The nanobody covered a largely helical surface of an HTH tetR-type domain-containing protein from unclassified Spirochaetota, where a hydrophobic patch lay among several glutamates. Nothing described here was measured: the structures were predicted, and every statement about binding was inferred from them.

The target sequence was: MAVIPKEEKVKKKKKIIIEALKRLLDKDVYSRITVQQIADEAGFSKGGVLHYFPTKEDIYLELIEEIFTEFVEAHSSILEWELGTEEMAPISALVGAENFIIEKRNIKMLINIILYAFEEEKIMKIISKYIRLHRNHYDNIISELAKSGRTRRNSDLPSRYLSRITQTIVLFIGLLESIDPIDTGEMDYLKIVKFVTSLLRG

The starting nanobody was: QVQLVESGGGLVQPRGSLRLSCAASGFKHPIYAMSWYRQAPGKEREMVSTIVTVDGLTNYSDSVKGRFTISRDNAKNTVYLHMNSLKPEDTAVYYCNAKTKGERPWGQGTQVTVSS

Computed backbone of the complex, before any changes:
Amino acid sequence: MAVIPKEEKVKKKKKIIIEALKRLLDKDVYSRITVQQIADEAGFSKGGVLHYFPTKEDIYLELIEEIFTEFVEAHSSILEWELGTEEMAPISALVGAENFIIEKRNIKMLINIILYAFEEEKIMKIISKYIRLHRNHYDNIISELAKSGRTRRNSDLPSRYLSRITQTIVLFIGLLESIDPIDTGEMDYLKIVKFVTSLLRG
Amino acid sequence: QVQLVESGGGLVQPRGSLRLSCAASGFKHPIYAMSWYRQAPGKEREMVSTIVTVDGLTNYSDSVKGRFTISRDNAKNTVYLHMNSLKPEDTAVYYCNAKTKGERPWGQGTQVTVSS
Repeated sequence: MAVIPKEEKVKKKKKIIIEALKRLLDKDVYSRITVQQIADEAGFSKGGVLHYFPTKEDIYLELIEEIFTEFVEAHSSILEWELGTEEMAPISALVGAENFIIEKRNIKMLINIILYAFEEEKIMKIISKYIRLHRNHYDNIISELAKSGRTRRNSDLPSRYLSRITQTIVLFIGLLESIDPIDTGEMDYLKIVKFVTSLLRG
Repeated sequence: QVQLVESGGGLVQPRGSLRLSCAASGFKHPIYAMSWYRQAPGKEREMVSTIVTVDGLTNYSDSVKGRFTISRDNAKNTVYLHMNSLKPEDTAVYYCNAKTKGERPWGQGTQVTVSS
């Protein structure tokens, strides 16, 4: 068994507490969740939680940053995969579908964070930054496809709107499906991925 | 458990052909793409070919373009590398790689030797 440095032990304990809040947010809204409930869910005393996080808000802030870092890294990590320009569109669309269509808990989490952002300017700034980074990812794909000589449509729609439309589909189509399913079964996310890919390619 | 099992390597004469296979199993997340890489003695691992799972789009390094073909059996979650017109410089350990959320597992590798 490997010896774990002190910093890794603290990071591991903090992670347990953050994951407890994440699980509670599956069932309830942030404003109704107490530090005691987080402690109970994590298997800590209230004082144990407060040792690592002075306030409930500190726990949520770190969860929010973790979630958006993961979303950004999911898209940016594909740059390390030595992909050609043509592969970026379908793979990026599939990453988005996995995050917001397949992984249904992420939809509830995003809505909880957006609600909190309307009450807290610092959270709105964090969300705005990550939403912008997410759109820029699609902007870059569209730009690189144009440079590589891929055929472009004569659309009057500027590329920045195409990126926003793509982003909207990826982030929110799963939400609408959870409220009003088109079919009695699972949404065919592969067809959605193919459609989003076609938008990015022009 | 995530597994990538390569097979089909071996000894072959120049201008010969070989077919590599890579069977993927145990993945919890969609596989976005599957790739073949190779590493010759004393050299860095290099990408050979990639196939995107959702639409079958393929890409090849310049050194193999026109000679190698990557394909995928959707039903078996298996990718193949059809290698034709083999050259001594194609001698390497060939690795299968899967690209998925949070992990990029590698197979154990299969040796391809093109003897002169």

In the starting model, binder Y32 in CDR1 lay against target W81, I91, L94 and V95 and hydrogen-bonded to E98. CDR2 covered the target around E87 and P90, while CDR3 reached W81, L83, E98 and N99. Each mutant was built from and compared with the best design so far, called the reference.

The first mutant combined P to A at position 30, N to F at 59 and K to R at 99, and was predicted to bind far worse. In the reference, these residues had respectively touched target E98, hydrogen-bonded to E87 and rested against W81 and L83. The mutant could not be placed reliably, so the responsible substitution remained unknown.

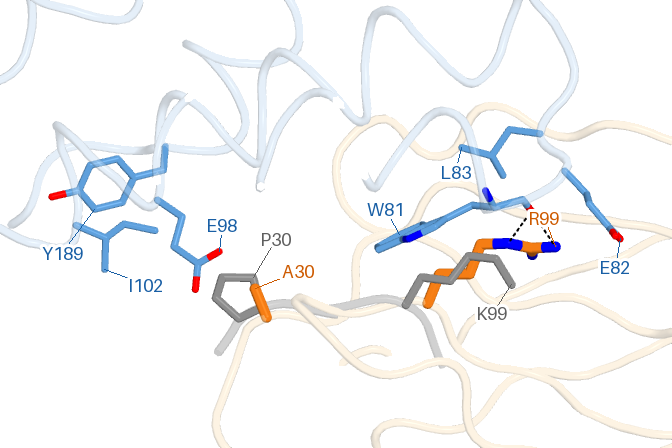
Binder substitutions K to R at position 99 and P to A at 30 near target W81, L83 and E98, with old side chains gray, new ones orange and target residues blue. Here and below, any dashes link polar atoms that lie close in one sampled model; the text counts only contacts that most of the models share.

Substituting V to S at position 52, T to R at 100 and R to Y at 104 also gave a far poorer predicted binder. Binder V52 had contacted target E87, P90 and I91, and binder R104 had formed a salt bridge with target E80. Losing hydrophobic surface and a charge pair may have mattered, although no dependable model emerged.

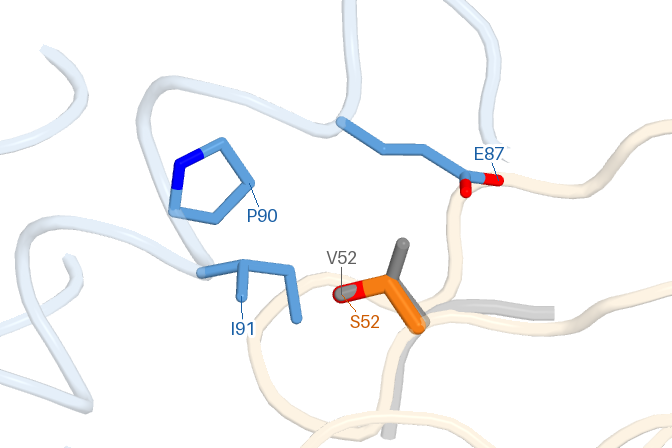
V to S at binder position 52, beside target E87, P90 and I91.

With L to I at position 57 and N to D at 59, both in CDR2, the nanobody was predicted to bind worse. The original leucine had lain against target E86 and E87, and the asparagine had hydrogen-bonded to E87. The new arrangement was uncertain, but these glutamates could plausibly have repelled an aspartate.

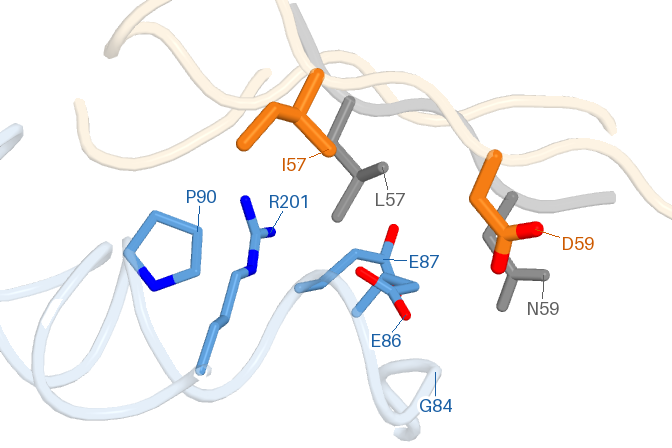
L to I at binder position 57 and N to D at 59, near target E86, E87 and P90.

A mutant carrying Y to H at position 32, A to L at 33 and T to Y at 100 was a poorer predicted binder. Its contacts could not be assigned. Histidine may have covered the hydrophobic patch less well than tyrosine, while leucine may have crowded target I91, which alanine had only grazed.

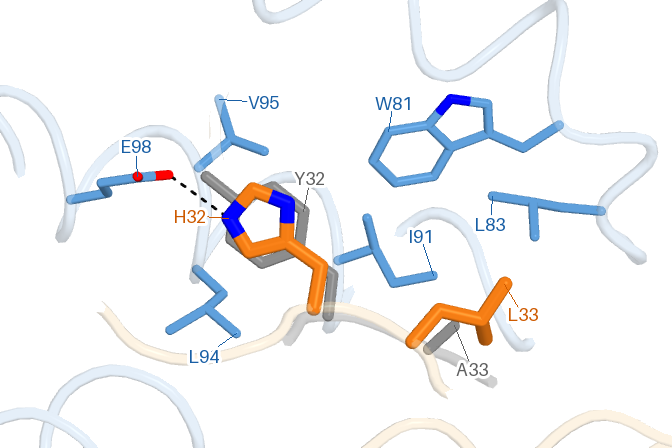
Y to H at binder position 32 and A to L at 33, with target I91, L94, V95 and E98.

Pairing Y to F at position 32 with R to Y at 104 likewise produced a poorer predicted binder. Phenylalanine lacked the hydroxyl suited to bonding with target E98, and tyrosine lacked the charge to pair with target E80. Either loss could have contributed, but the complex was too uncertain to tell, and the starting design remained the reference.

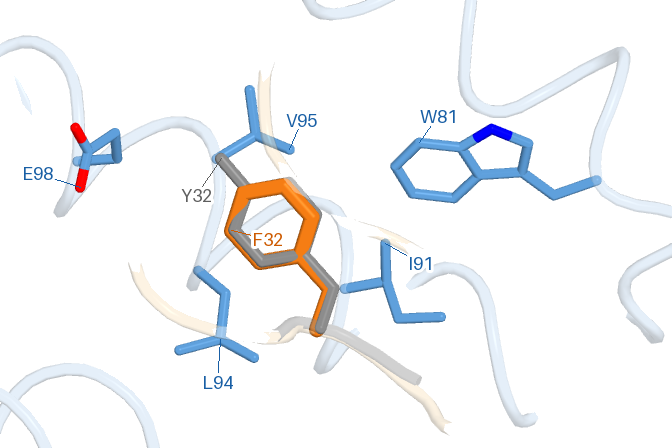
Y to F at binder position 32, among target W81, I91, L94, V95 and E98.

The CDR3 substitutions K to M at position 99, T to S at 100 and K to R at 101 gave a better predicted binder, which became the reference. Binder M99 kept the packing against target W81 and L83 without bringing a charge to those nonpolar side chains, while binder S100 stayed peripheral. Binder R101 retained the hydrogen bond to target N99 and added a salt bridge to E98. Elsewhere, binder V54 gained contact with target L190. Any of these changes could have helped.

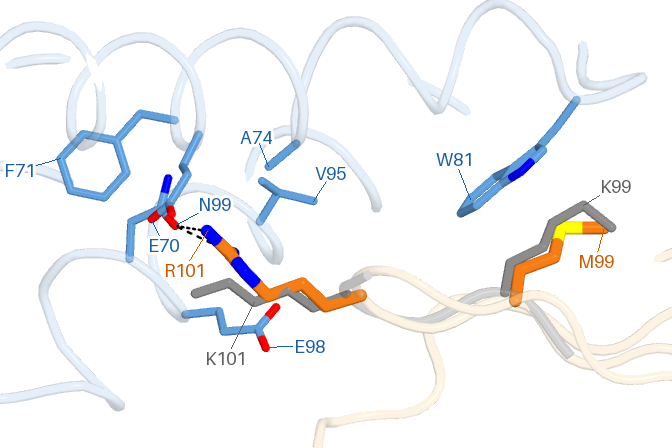
K to R at binder position 101 and K to M at 99, with target E70, W81, E98 and N99.

After H to R at position 29 and G to F at 102, predicted binding was about the same, and neither substitution was kept. Arginine replaced a hydrogen bond to target E98 with a salt bridge, perhaps an even trade, and phenylalanine only brushed target E70.

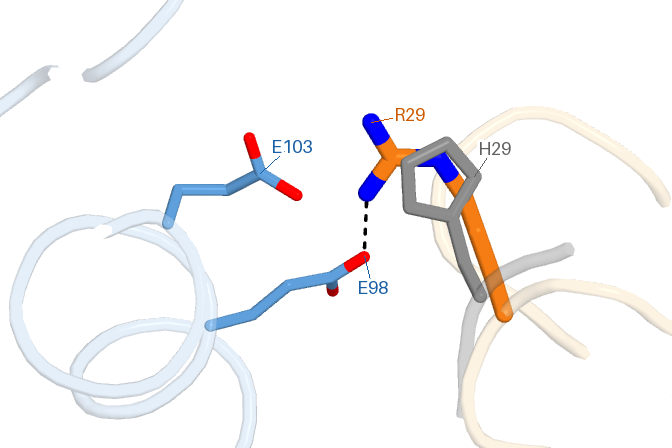
H to R at binder position 29, near target E98 and E103.

Combining G to F at position 102 with E to I at 103 yielded a better predicted binder and a new reference. Neither original residue had made steady contact. The phenylalanine now lay against target E70, E73 and A74, and binder R101 gained a salt bridge to target E70. Isoleucine scarcely reached target W81, but removing a negative charge may have let CDR3 settle nearer this acidic surface.

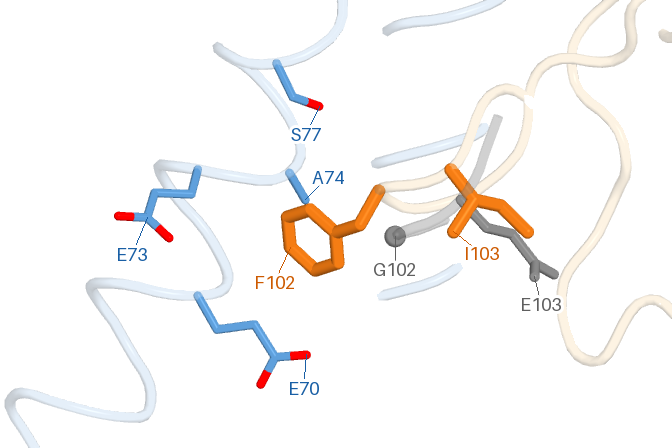
G to F at binder position 102 and E to I at 103, with target E70, E73, A74 and S77.

The CDR2 mutant with T to V at position 53, G to D at 56 and N to F at 59 was predicted to bind about as well as the reference, which was retained. Valine packed against target L94, phenylalanine lay along target E86 and E87 without the former hydrogen bond, and aspartate made no lasting contact. New contacts with target K194 may have been offset by losses, including that between binder Y32 and target W81.

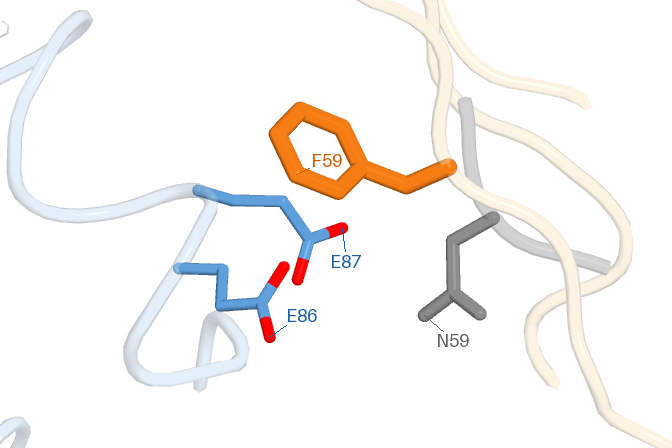
N to F at binder position 59, beside target E86 and E87.

Changing T to A at position 53, F to H at 102 and R to H at 104 made a poorer predicted binder. Alanine lost a marginal contact with target L94. Binder H102 hydrogen-bonded to target E70 but kept packing only against A74, while binder H104 still rested on target W81. Reduced packing or the loss of positive charge could have been responsible.

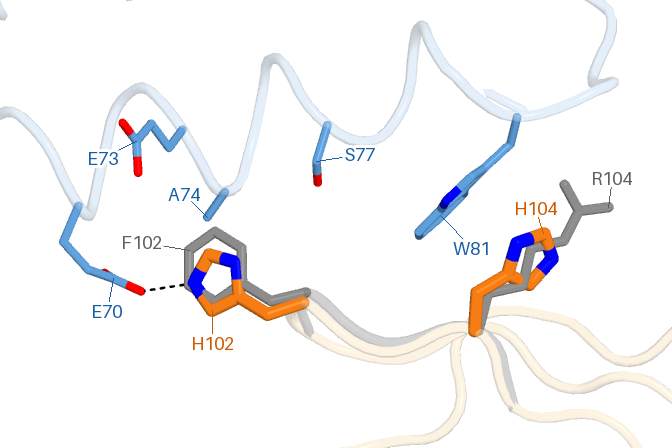
F to H at binder position 102 and R to H at 104, near target E70, A74 and W81.

When H to R at position 29 accompanied T to V at 53 and N to F at 59, the mutant was predicted to bind better and became the reference. Arginine formed a salt bridge with target E98, valine met L94, and phenylalanine lay along E86 and E87. Binder A33 also gained contact with target I91, and CDR2 reached target K194, although binder Y32 and V52 lost some packing. Each substitution had appeared earlier in a mutant that made little difference, suggesting that the benefit depended on their combination or on omitting the aspartate at binder position 56.

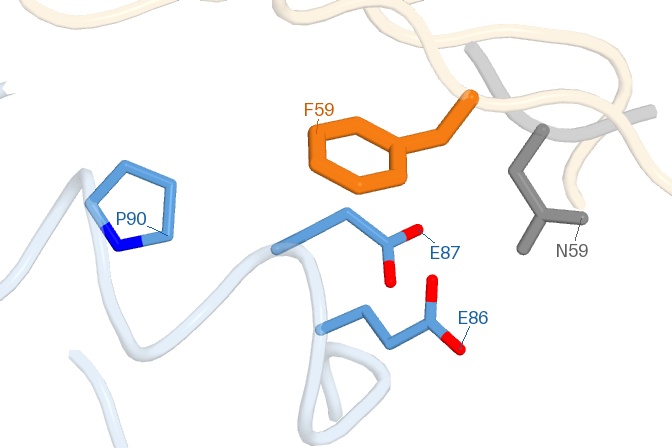
N to F at binder position 59, with target E86, E87 and P90.

Introducing T to K at position 50, S to L at 100 and R to W at 101 gave a much poorer predicted binder. Binder T50 had touched target E87, and binder R101 had bridged target E70 and E98. No reliable complex was obtained, but tryptophan could not have supplied those salt bridges, and the bulkier side chains may have fitted badly.

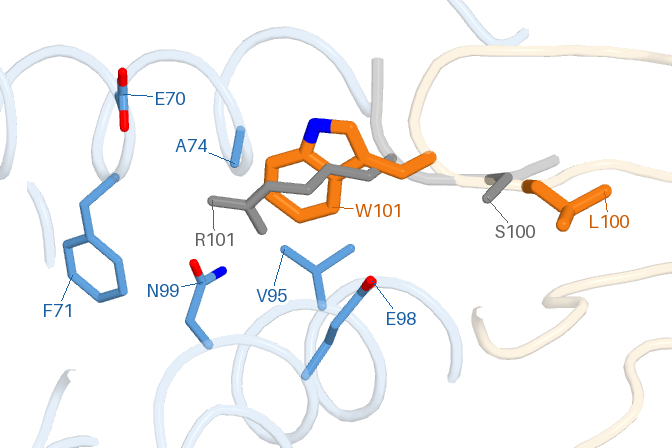
R to W at binder position 101 and S to L at 100, near target E70, E98 and N99.

The mutant with P to I at position 30 and F to S at 102 was predicted to bind better and was carried forward. Whereas proline had hardly reached the target, isoleucine packed against the hydrophobic target residues I102 and Y189. Serine gave up the ring's packing, but binder R101 gained contact with target A74. The ring was thus dispensable in this setting, possibly because the CDR1 gain outweighed its loss.

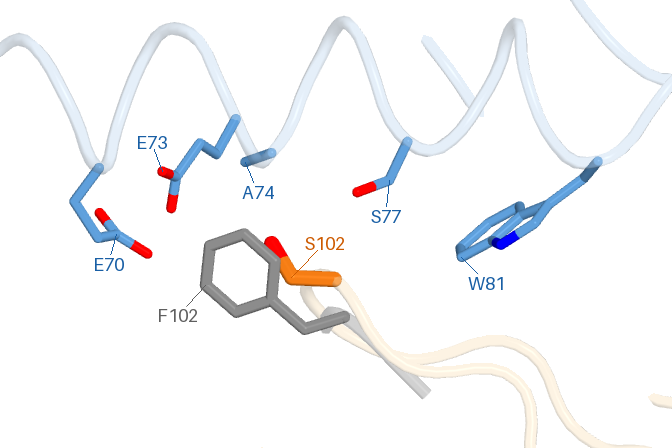
F to S at binder position 102, near target E73, A74, S77 and W81.

With I to Y at position 30, T to H at 50 and R to N at 101, the nanobody was predicted to bind far worse. Tyrosine kept the contacts with target I102 and Y189 and added hydrogen bonds. However, histidine touched target L83 instead of bonding to E87, and asparagine lost the salt bridges to target E70 and E98 and the hydrogen bond to N99. CDR2 also lost its packing against target L94. These losses probably outweighed anything tyrosine offered.

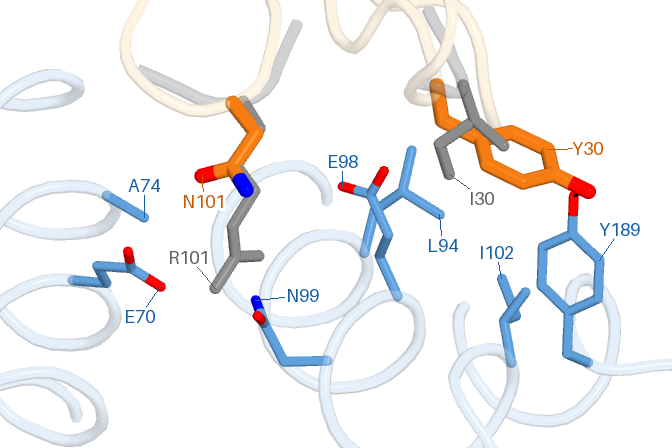
R to N at binder position 101 and I to Y at 30, with target E70, E98, N99, I102 and Y189.

Substituting Y to P at position 32 and T to I at 50 produced a far poorer predicted binder. Its position on the target was unresolved. Proline presumably could not replace tyrosine across target I91, L94, V95 and E98 and may have distorted CDR1, while isoleucine had no hydroxyl to offer target E87.

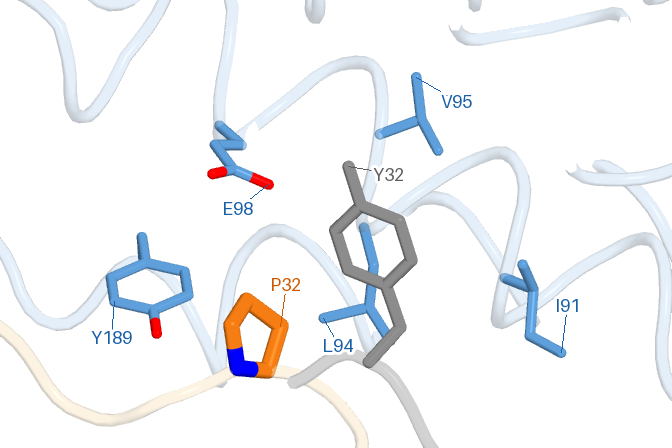
Y to P at binder position 32, among target I91, L94, V95 and E98.

The best design overall was therefore the mutant that introduced I30 and S102, which also inherited R29, V53, F59, M99, S100, R101 and I103. It was predicted to bind far better than the starting nanobody, and its interface was modelled with confidence.

Its sequence was: QVQLVESGGGLVQPRGSLRLSCAASGFKRIIYAMSWYRQAPGKEREMVSTIVVVDGLTFYSDSVKGRFTISRDNAKNTVYLHMNSLKPEDTAVYYCNAMSRSIRPWGQGTQVTVSS

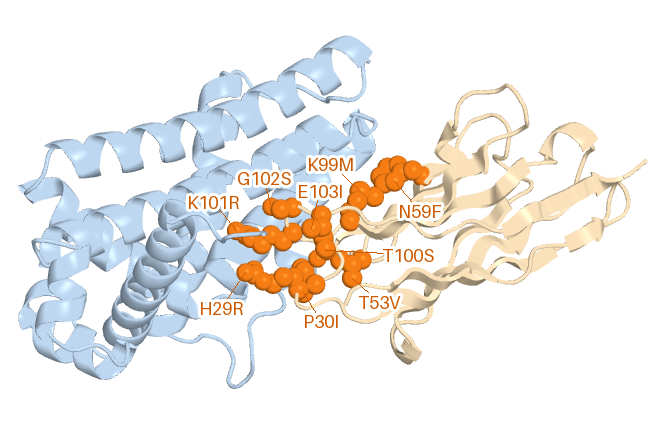
The whole final complex, with the target pale blue, the binder pale orange and side chains that differ from the start as orange spheres.

Because substitutions were always made together, preferences at individual positions remained inferences. The predictions favored a tyrosine at binder position 32, covering target I91, L94 and V95 while bonding to E98, and an arginine at binder position 101, linking target E70, E98 and N99. Around these they favored nonpolar binder side chains: I30 against target I102 and Y189, valines at 52 to 54 over target P90, L94 and V193, F59 along target E86 and E87, and M99 against target W81, L83 and I91. Binder R29, T50 and R104 supplied polar contacts with target E98, E87 and the W81 backbone, respectively, whereas binder position 102 accepted either phenylalanine or serine. The predictions disfavored combinations that replaced binder Y32, R101 or R104, enlarged T50, made V52 polar, or placed an acidic side chain at position 59 beside the target's glutamates.